# A nanobody against an Aureimonas carrier domain

We began with a nanobody that had no well-defined position on its target, a carrier domain-containing protein from Aureimonas.

Target sequence: MEQSDDLLIGGCDADESSAADGLNERVVAIVAEVLGRPRGEFGLETRAADVEGWDSFAHVRIVLAIDSAFRVKLSMEAIEKADGIAGLVEAVEEACATR

Starting nanobody: QVQLVESGGGLVQAGGSLRLSCAASGFTVSLADLAWYRQAPGKEREWVAAINSERGDIRYADSVKGRFTISRDNAKNTVYLQMNSLKPEDTAVYYCNVDLEVARYTYYSYWGQGTQVTVSA

All structures and binding outcomes here were computed rather than measured. Residues are numbered sequentially along each chain, not by an antibody scheme. Each variant was compared with its parent, the best design up to that point.

## R59F

For R59F, in CDR2, the predicted binding verdict was favorable. The nanobody settled into a defined pose, with Phe59 against the target's loop residues Arg37 and Pro38. An uncharged ring plausibly suited this spot, since it can lie against proline without repelling arginine. This variant became the parent.

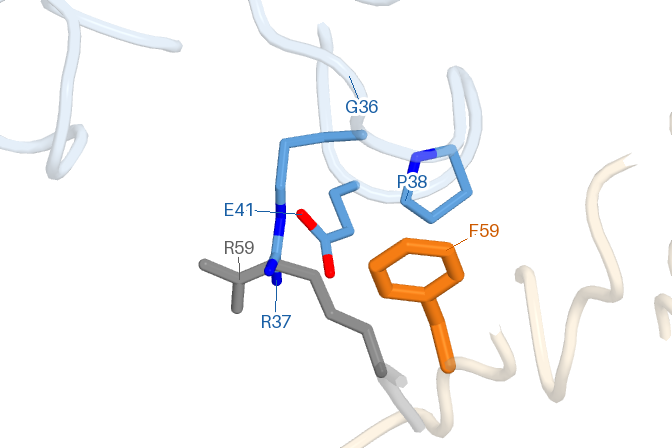
R59F beside target Gly36, Arg37, Pro38 and Glu41, with the old side chain gray, the new one orange and target residues blue. In every panel, a dashed line is a polar contact in that particular model; some don't hold up in repeat predictions, and the text doesn't count them.

## T106S

Relative to the parent, T106S in CDR3 seemed to disfavor complex formation in the model. Thr106 had rested on the target's Ile9, and with serine the pose became uncertain. The missing methyl group may have supported that nonpolar contact or the loop's shape.

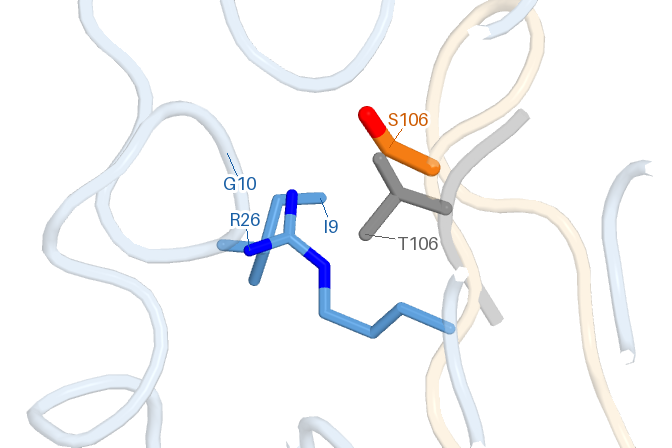
T106S with target Ile9, Gly10 and Arg26.

## A103T

A103T, also in CDR3, was predicted to be detrimental to binding. Ala103 had likewise touched the target's Ile9, and threonine left no reliable pose. Perhaps a larger, more polar side chain fitted poorly there.

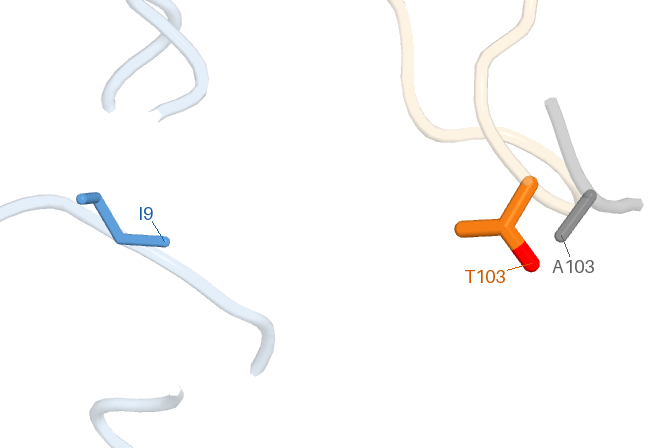
A103T next to target Ile9.

## D99E and E101K

Together, D99E and E101K in CDR3 probably improved binding greatly, by the model's estimate. Asp99 had packed against the target's Arg39 and formed a salt bridge with it, and the longer Glu99 kept the bridge. Position 101 had no stable contact before or after.

The pose shifted, giving new salt bridges from the nanobody's Asp33 to Arg39 and from its Arg104 to the target's Glu33. The nanobody's Tyr105 left target Ala65 and picked up Ala29, which its Tyr107 gave up. Better charge pairing may explain the gain, though neither replacement could be credited alone. Both were carried forward.

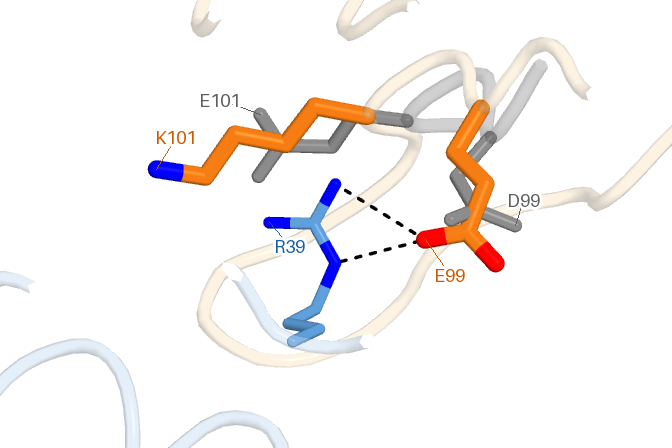
D99E and E101K with target Arg39, the old binder laid onto the new pose.

## F59R

Versus this new parent, F59R was predicted to bind worse. The restored arginine still lay against the target's Arg37 and Pro38, as phenylalanine had, but it brought a positive charge close to Arg37. Repulsion was the likely cost, and Phe59 stayed.

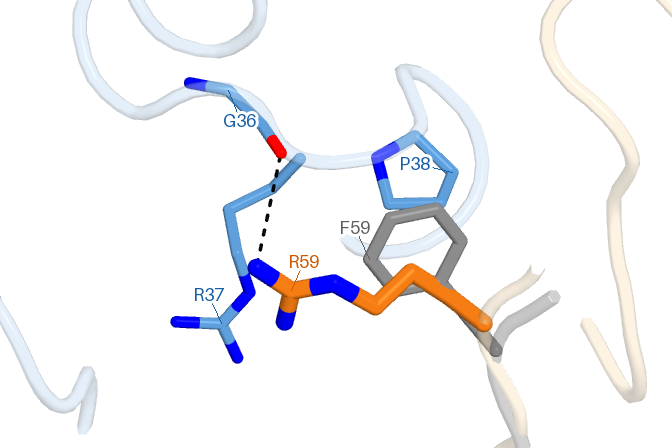
F59R with target Gly36, Arg37 and Pro38.

## F59V and Y107V

For F59V with Y107V, the computed verdict was strongly unfavorable. Phe59 had covered the target's Arg37 and Pro38, while Tyr107 in CDR3 had leaned on its Arg39 and hydrogen-bonded to it. With two short valines, no dependable pose remained, and either could have been responsible.

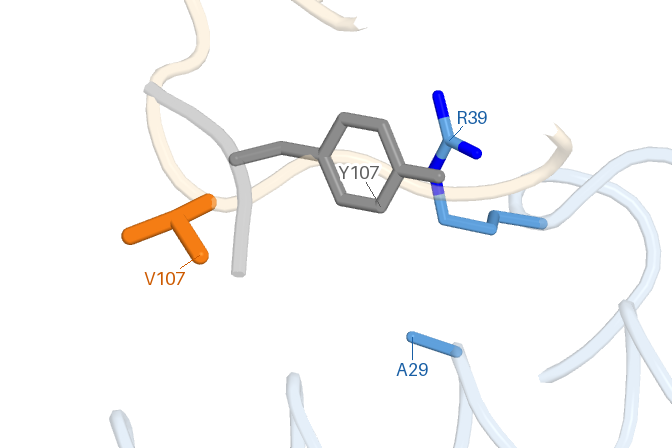
Y107V with target Ala29 and Arg39, the variant laid onto the parent's pose.

## T106A

T106A seemed to disfavor complex formation in the model. Thr106 had only grazed the target's Ile9 and Arg26 in this parent, and alanine made no lasting contact. As the pose moved, the target's Glu33 traded the nanobody's Arg104 for Lys101 and came near its like-charged Glu54. The nanobody's Tyr105 also lost target Ala69. Given the serine result, threonine's branched side chain may have helped position CDR3.

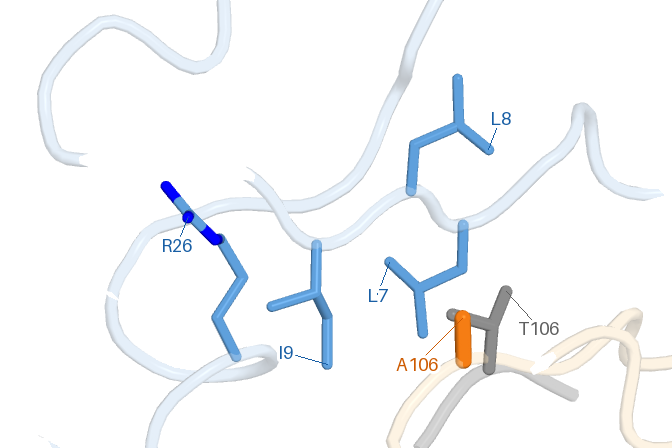
T106A with target Leu7, Leu8, Ile9 and Arg26.

## Y107G

Y107G was predicted to be highly detrimental. Glycine removed both the packing and the hydrogen bond that Tyr107 had offered the target's Arg39, and the model no longer placed the nanobody with confidence. Added backbone flexibility may have contributed too.

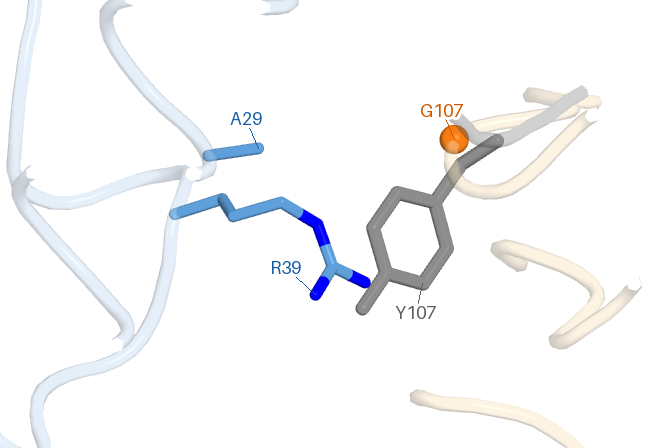
Y107G with target Ala29 and Arg39, the variant laid onto the parent's pose.

## Y105G

Y105G, in CDR3, probably impaired binding severely, according to the model. Tyr105 had spread across the target's helical residues Ala29, Ile30, Glu33 and Ala69, whereas glycine merely brushed Arg26, Ala29, Ile30 and Glu33. In the shifted pose, the nanobody's Lys101 paired with target Glu33 and its Tyr107 reached Ala29. Those gains apparently could not replace a broad ring on a largely nonpolar patch.

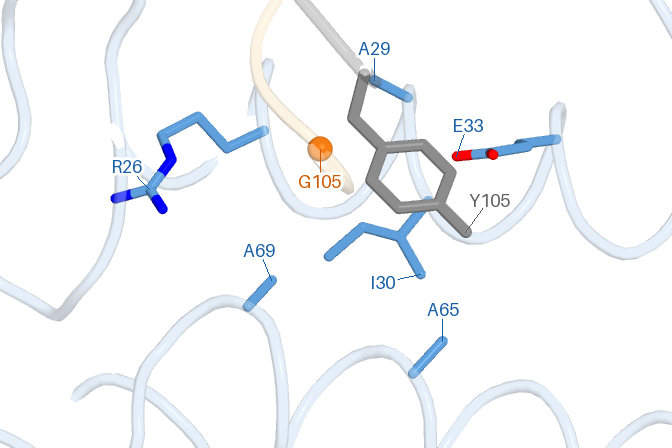
Y105G with target Arg26, Ala29, Ile30, Glu33, Ala65 and Ala69.

## R104K

Versus the parent, R104K in CDR3 was predicted to bind about equally well. Arginine's salt bridge to the target's Glu33 disappeared, and lysine made only glancing contact with target Glu2 and Gln3. That bridge therefore looked dispensable, at least with the positive charge retained. The parent kept Arg104.

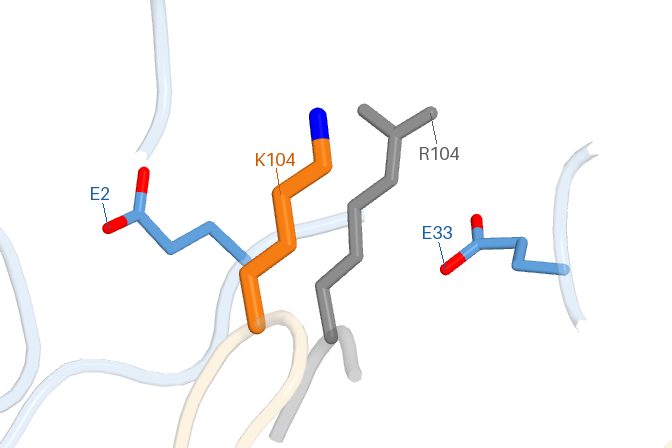
R104K with target Glu2 and Glu33.

## F59Y

The predicted verdict on F59Y was strongly unfavorable. Tyrosine kept phenylalanine's contact with the target's Pro38 but lost Arg37. The pose shifted, and the nanobody's Ala50 came off Pro38. The extra hydroxyl may have been hard to accommodate against this loop.

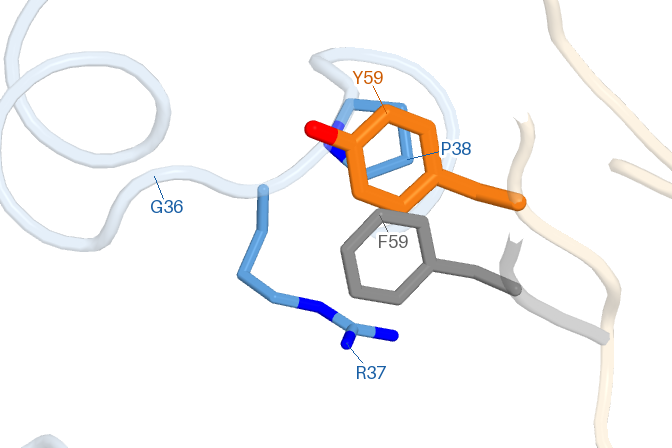
F59Y with target Gly36, Arg37 and Pro38.

## Y107F

Relative to the parent, Y107F seemed to strongly disfavor the modelled complex. Phenylalanine still packed against the target's Arg39 and added Ala29, but it could not make tyrosine's hydrogen bond. The pose changed: the nanobody's Glu99 packed against Arg39, its Lys101 displaced Arg104 as the partner of target Glu33, and its Tyr105 lost Ala29. Since the ring remained, this pointed to the hydroxyl as important.

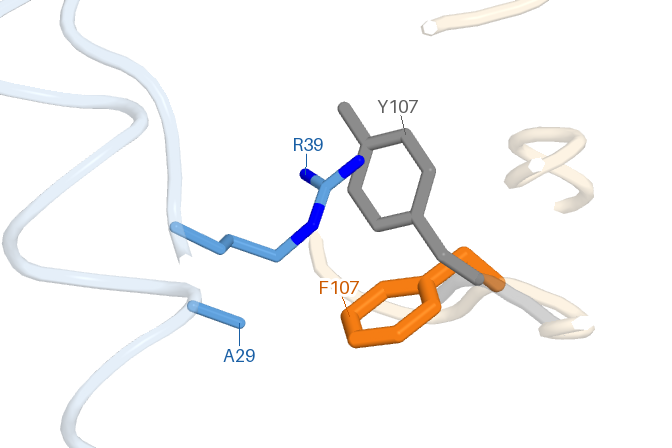
Y107F with target Ala29 and Arg39.

## T106I and Y107F

The combination of T106I and Y107F was predicted to be very detrimental. Where threonine had skimmed the target's Ile9 and Arg26, isoleucine skimmed only Ile9. Phe107 again lay against Ala29 and Arg39 without the hydrogen bond. The nanobody's Glu99 gained packing on Arg39, and its Arg104 lost the bridge to target Glu33. Y107F had already fared poorly alone, so isoleucine's own effect remained unclear.

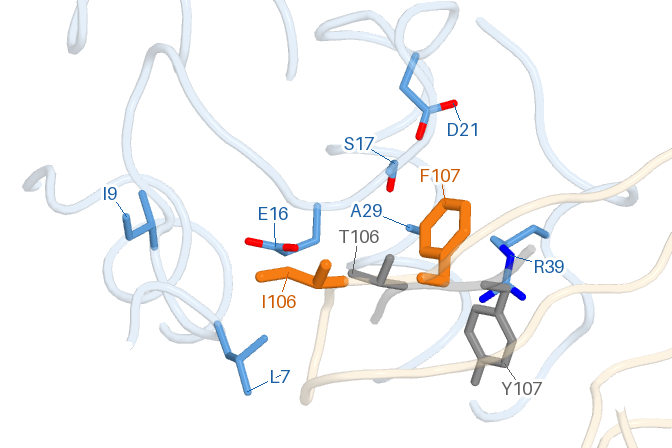
T106I and Y107F with target Leu7, Ile9, Glu16, Ser17, Asp21, Ala29 and Arg39.

## Y108D

Y108D, in CDR3, probably improved binding, as far as the model could tell. Neither tyrosine nor aspartate held a steady contact with the target, and elsewhere the nanobody's Tyr37 lost its packing on target Gly40. The contacts did not explain the gain. This variant became the parent.

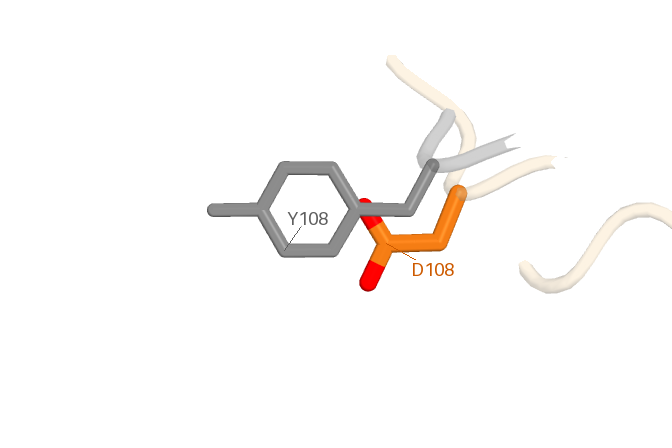
Y108D, with no target residue close enough to be drawn.

## E99Q

Versus that parent, E99Q was predicted to bind far worse. Glutamate's salt bridge to the target's Arg39 became a hydrogen bond, the pose moved, and the nanobody's Ala50 lost target Pro38. Glutamine is nearly the same size as glutamate, so the negative charge was probably what mattered.

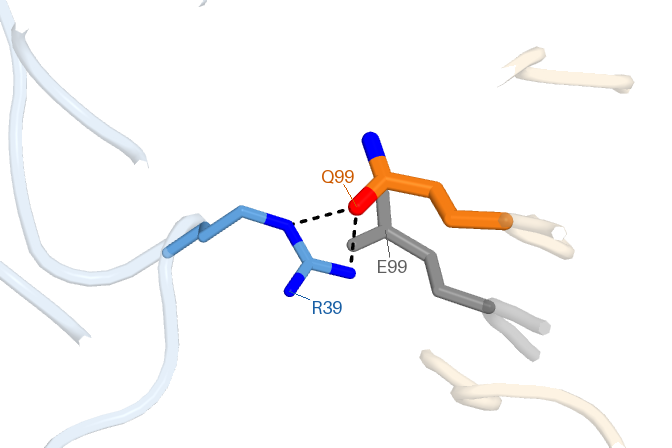
E99Q with target Arg39.

## D33E and Y105S

For D33E with Y105S, the computed verdict was strongly unfavorable. The nanobody's Asp33, in CDR1, had packed against the target's Arg39 and formed a salt bridge with it, while Tyr105 had covered target Ala29, Ile30, Glu33 and Ala69. The variant had no settled pose. Losing the ring could have sufficed, as Y105G suggested, so the longer acid at position 33 could not be judged separately.

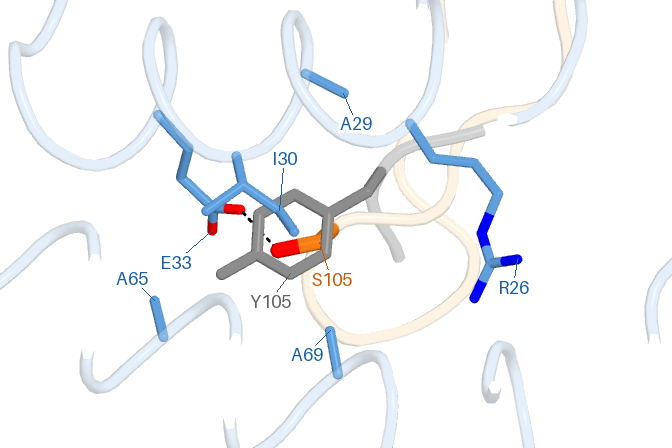
Y105S with target Arg26, Ala29, Ile30, Glu33, Ala65 and Ala69.

## D33I

D33I seemed to strongly disfavor complex formation in the model. Isoleucine could not reproduce aspartate's salt bridge to the target's Arg39, and the pose became uncertain. A bulky nonpolar group was presumably a poor neighbor for that charge.

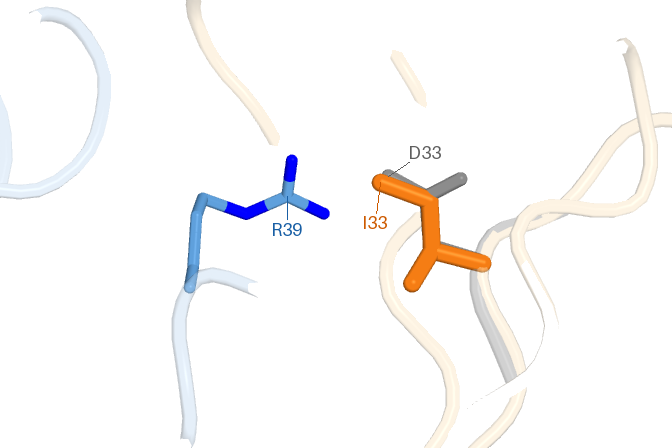
D33I with target Arg39, the variant laid onto the parent's pose.

## F59R and Y107S

Together, F59R and Y107S were predicted to be highly detrimental. They removed the ring on the target's Arg37 and Pro38 along with the tyrosine holding its Arg39, and no reliable pose emerged. This fitted the earlier results at both positions, although their shares could not be separated.

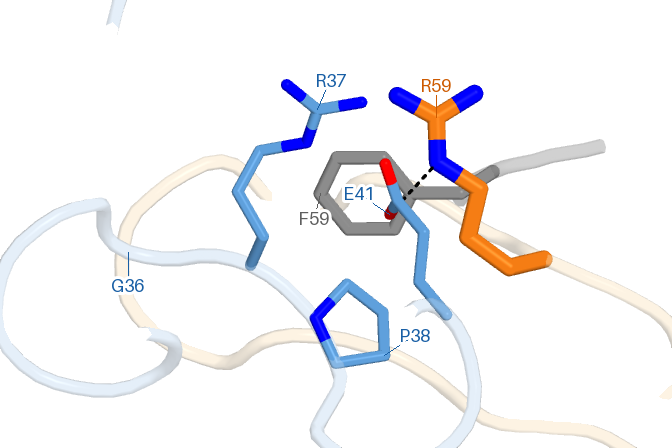
F59R with target Gly36, Arg37, Pro38 and Glu41.

## The final design and what the target wanted

The best design carried R59F, D99E, E101K and Y108D. It was predicted to bind far better than the starting nanobody, with moderate confidence in the interface.

Final nanobody: QVQLVESGGGLVQAGGSLRLSCAASGFTVSLADLAWYRQAPGKEREWVAAINSERGDIFYADSVKGRFTISRDNAKNTVYLQMNSLKPEDTAVYYCNVELKVARYTYDSYWGQGTQVTVSA

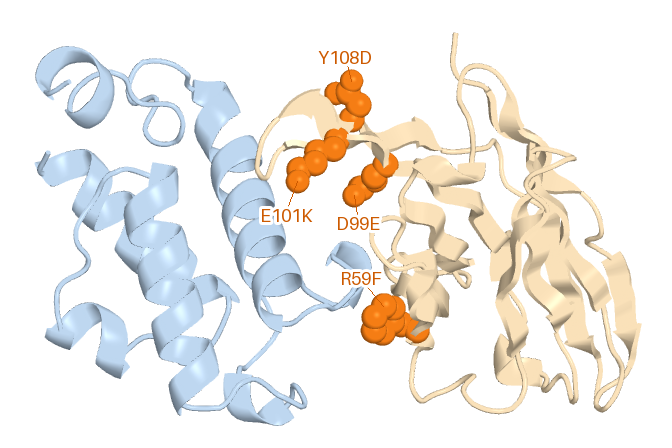
The final complex, with the target pale blue, the binder pale orange and side chains that differ from the start as orange spheres.

The predictions favored surrounding the target's Arg39 with acids at nanobody positions 33 and 99, plus Tyr107 with both its ring and its hydroxyl. They favored phenylalanine at position 59 against target Arg37 and Pro38. Nearby, the nanobody's Ala50 met Pro38 and its framework Trp47 met Pro38, Gly40 and Glu41, though neither was varied. On the target's helices, they favored a large side chain, here Tyr105, across Ala29, Ile30, Glu33 and Ala69.

Away from those anchors, position 104 accepted arginine or lysine, threonine did better than smaller residues at 106, and Asp108 helped for reasons the contacts left open. The predictions argued against neutralizing either acid beside the target's Arg39, putting a positive charge next to its Arg37, or stripping away the rings at nanobody positions 105 and 107. Even a single hydroxyl mattered: adding one to Phe59 or removing one from Tyr107 carried a large predicted cost.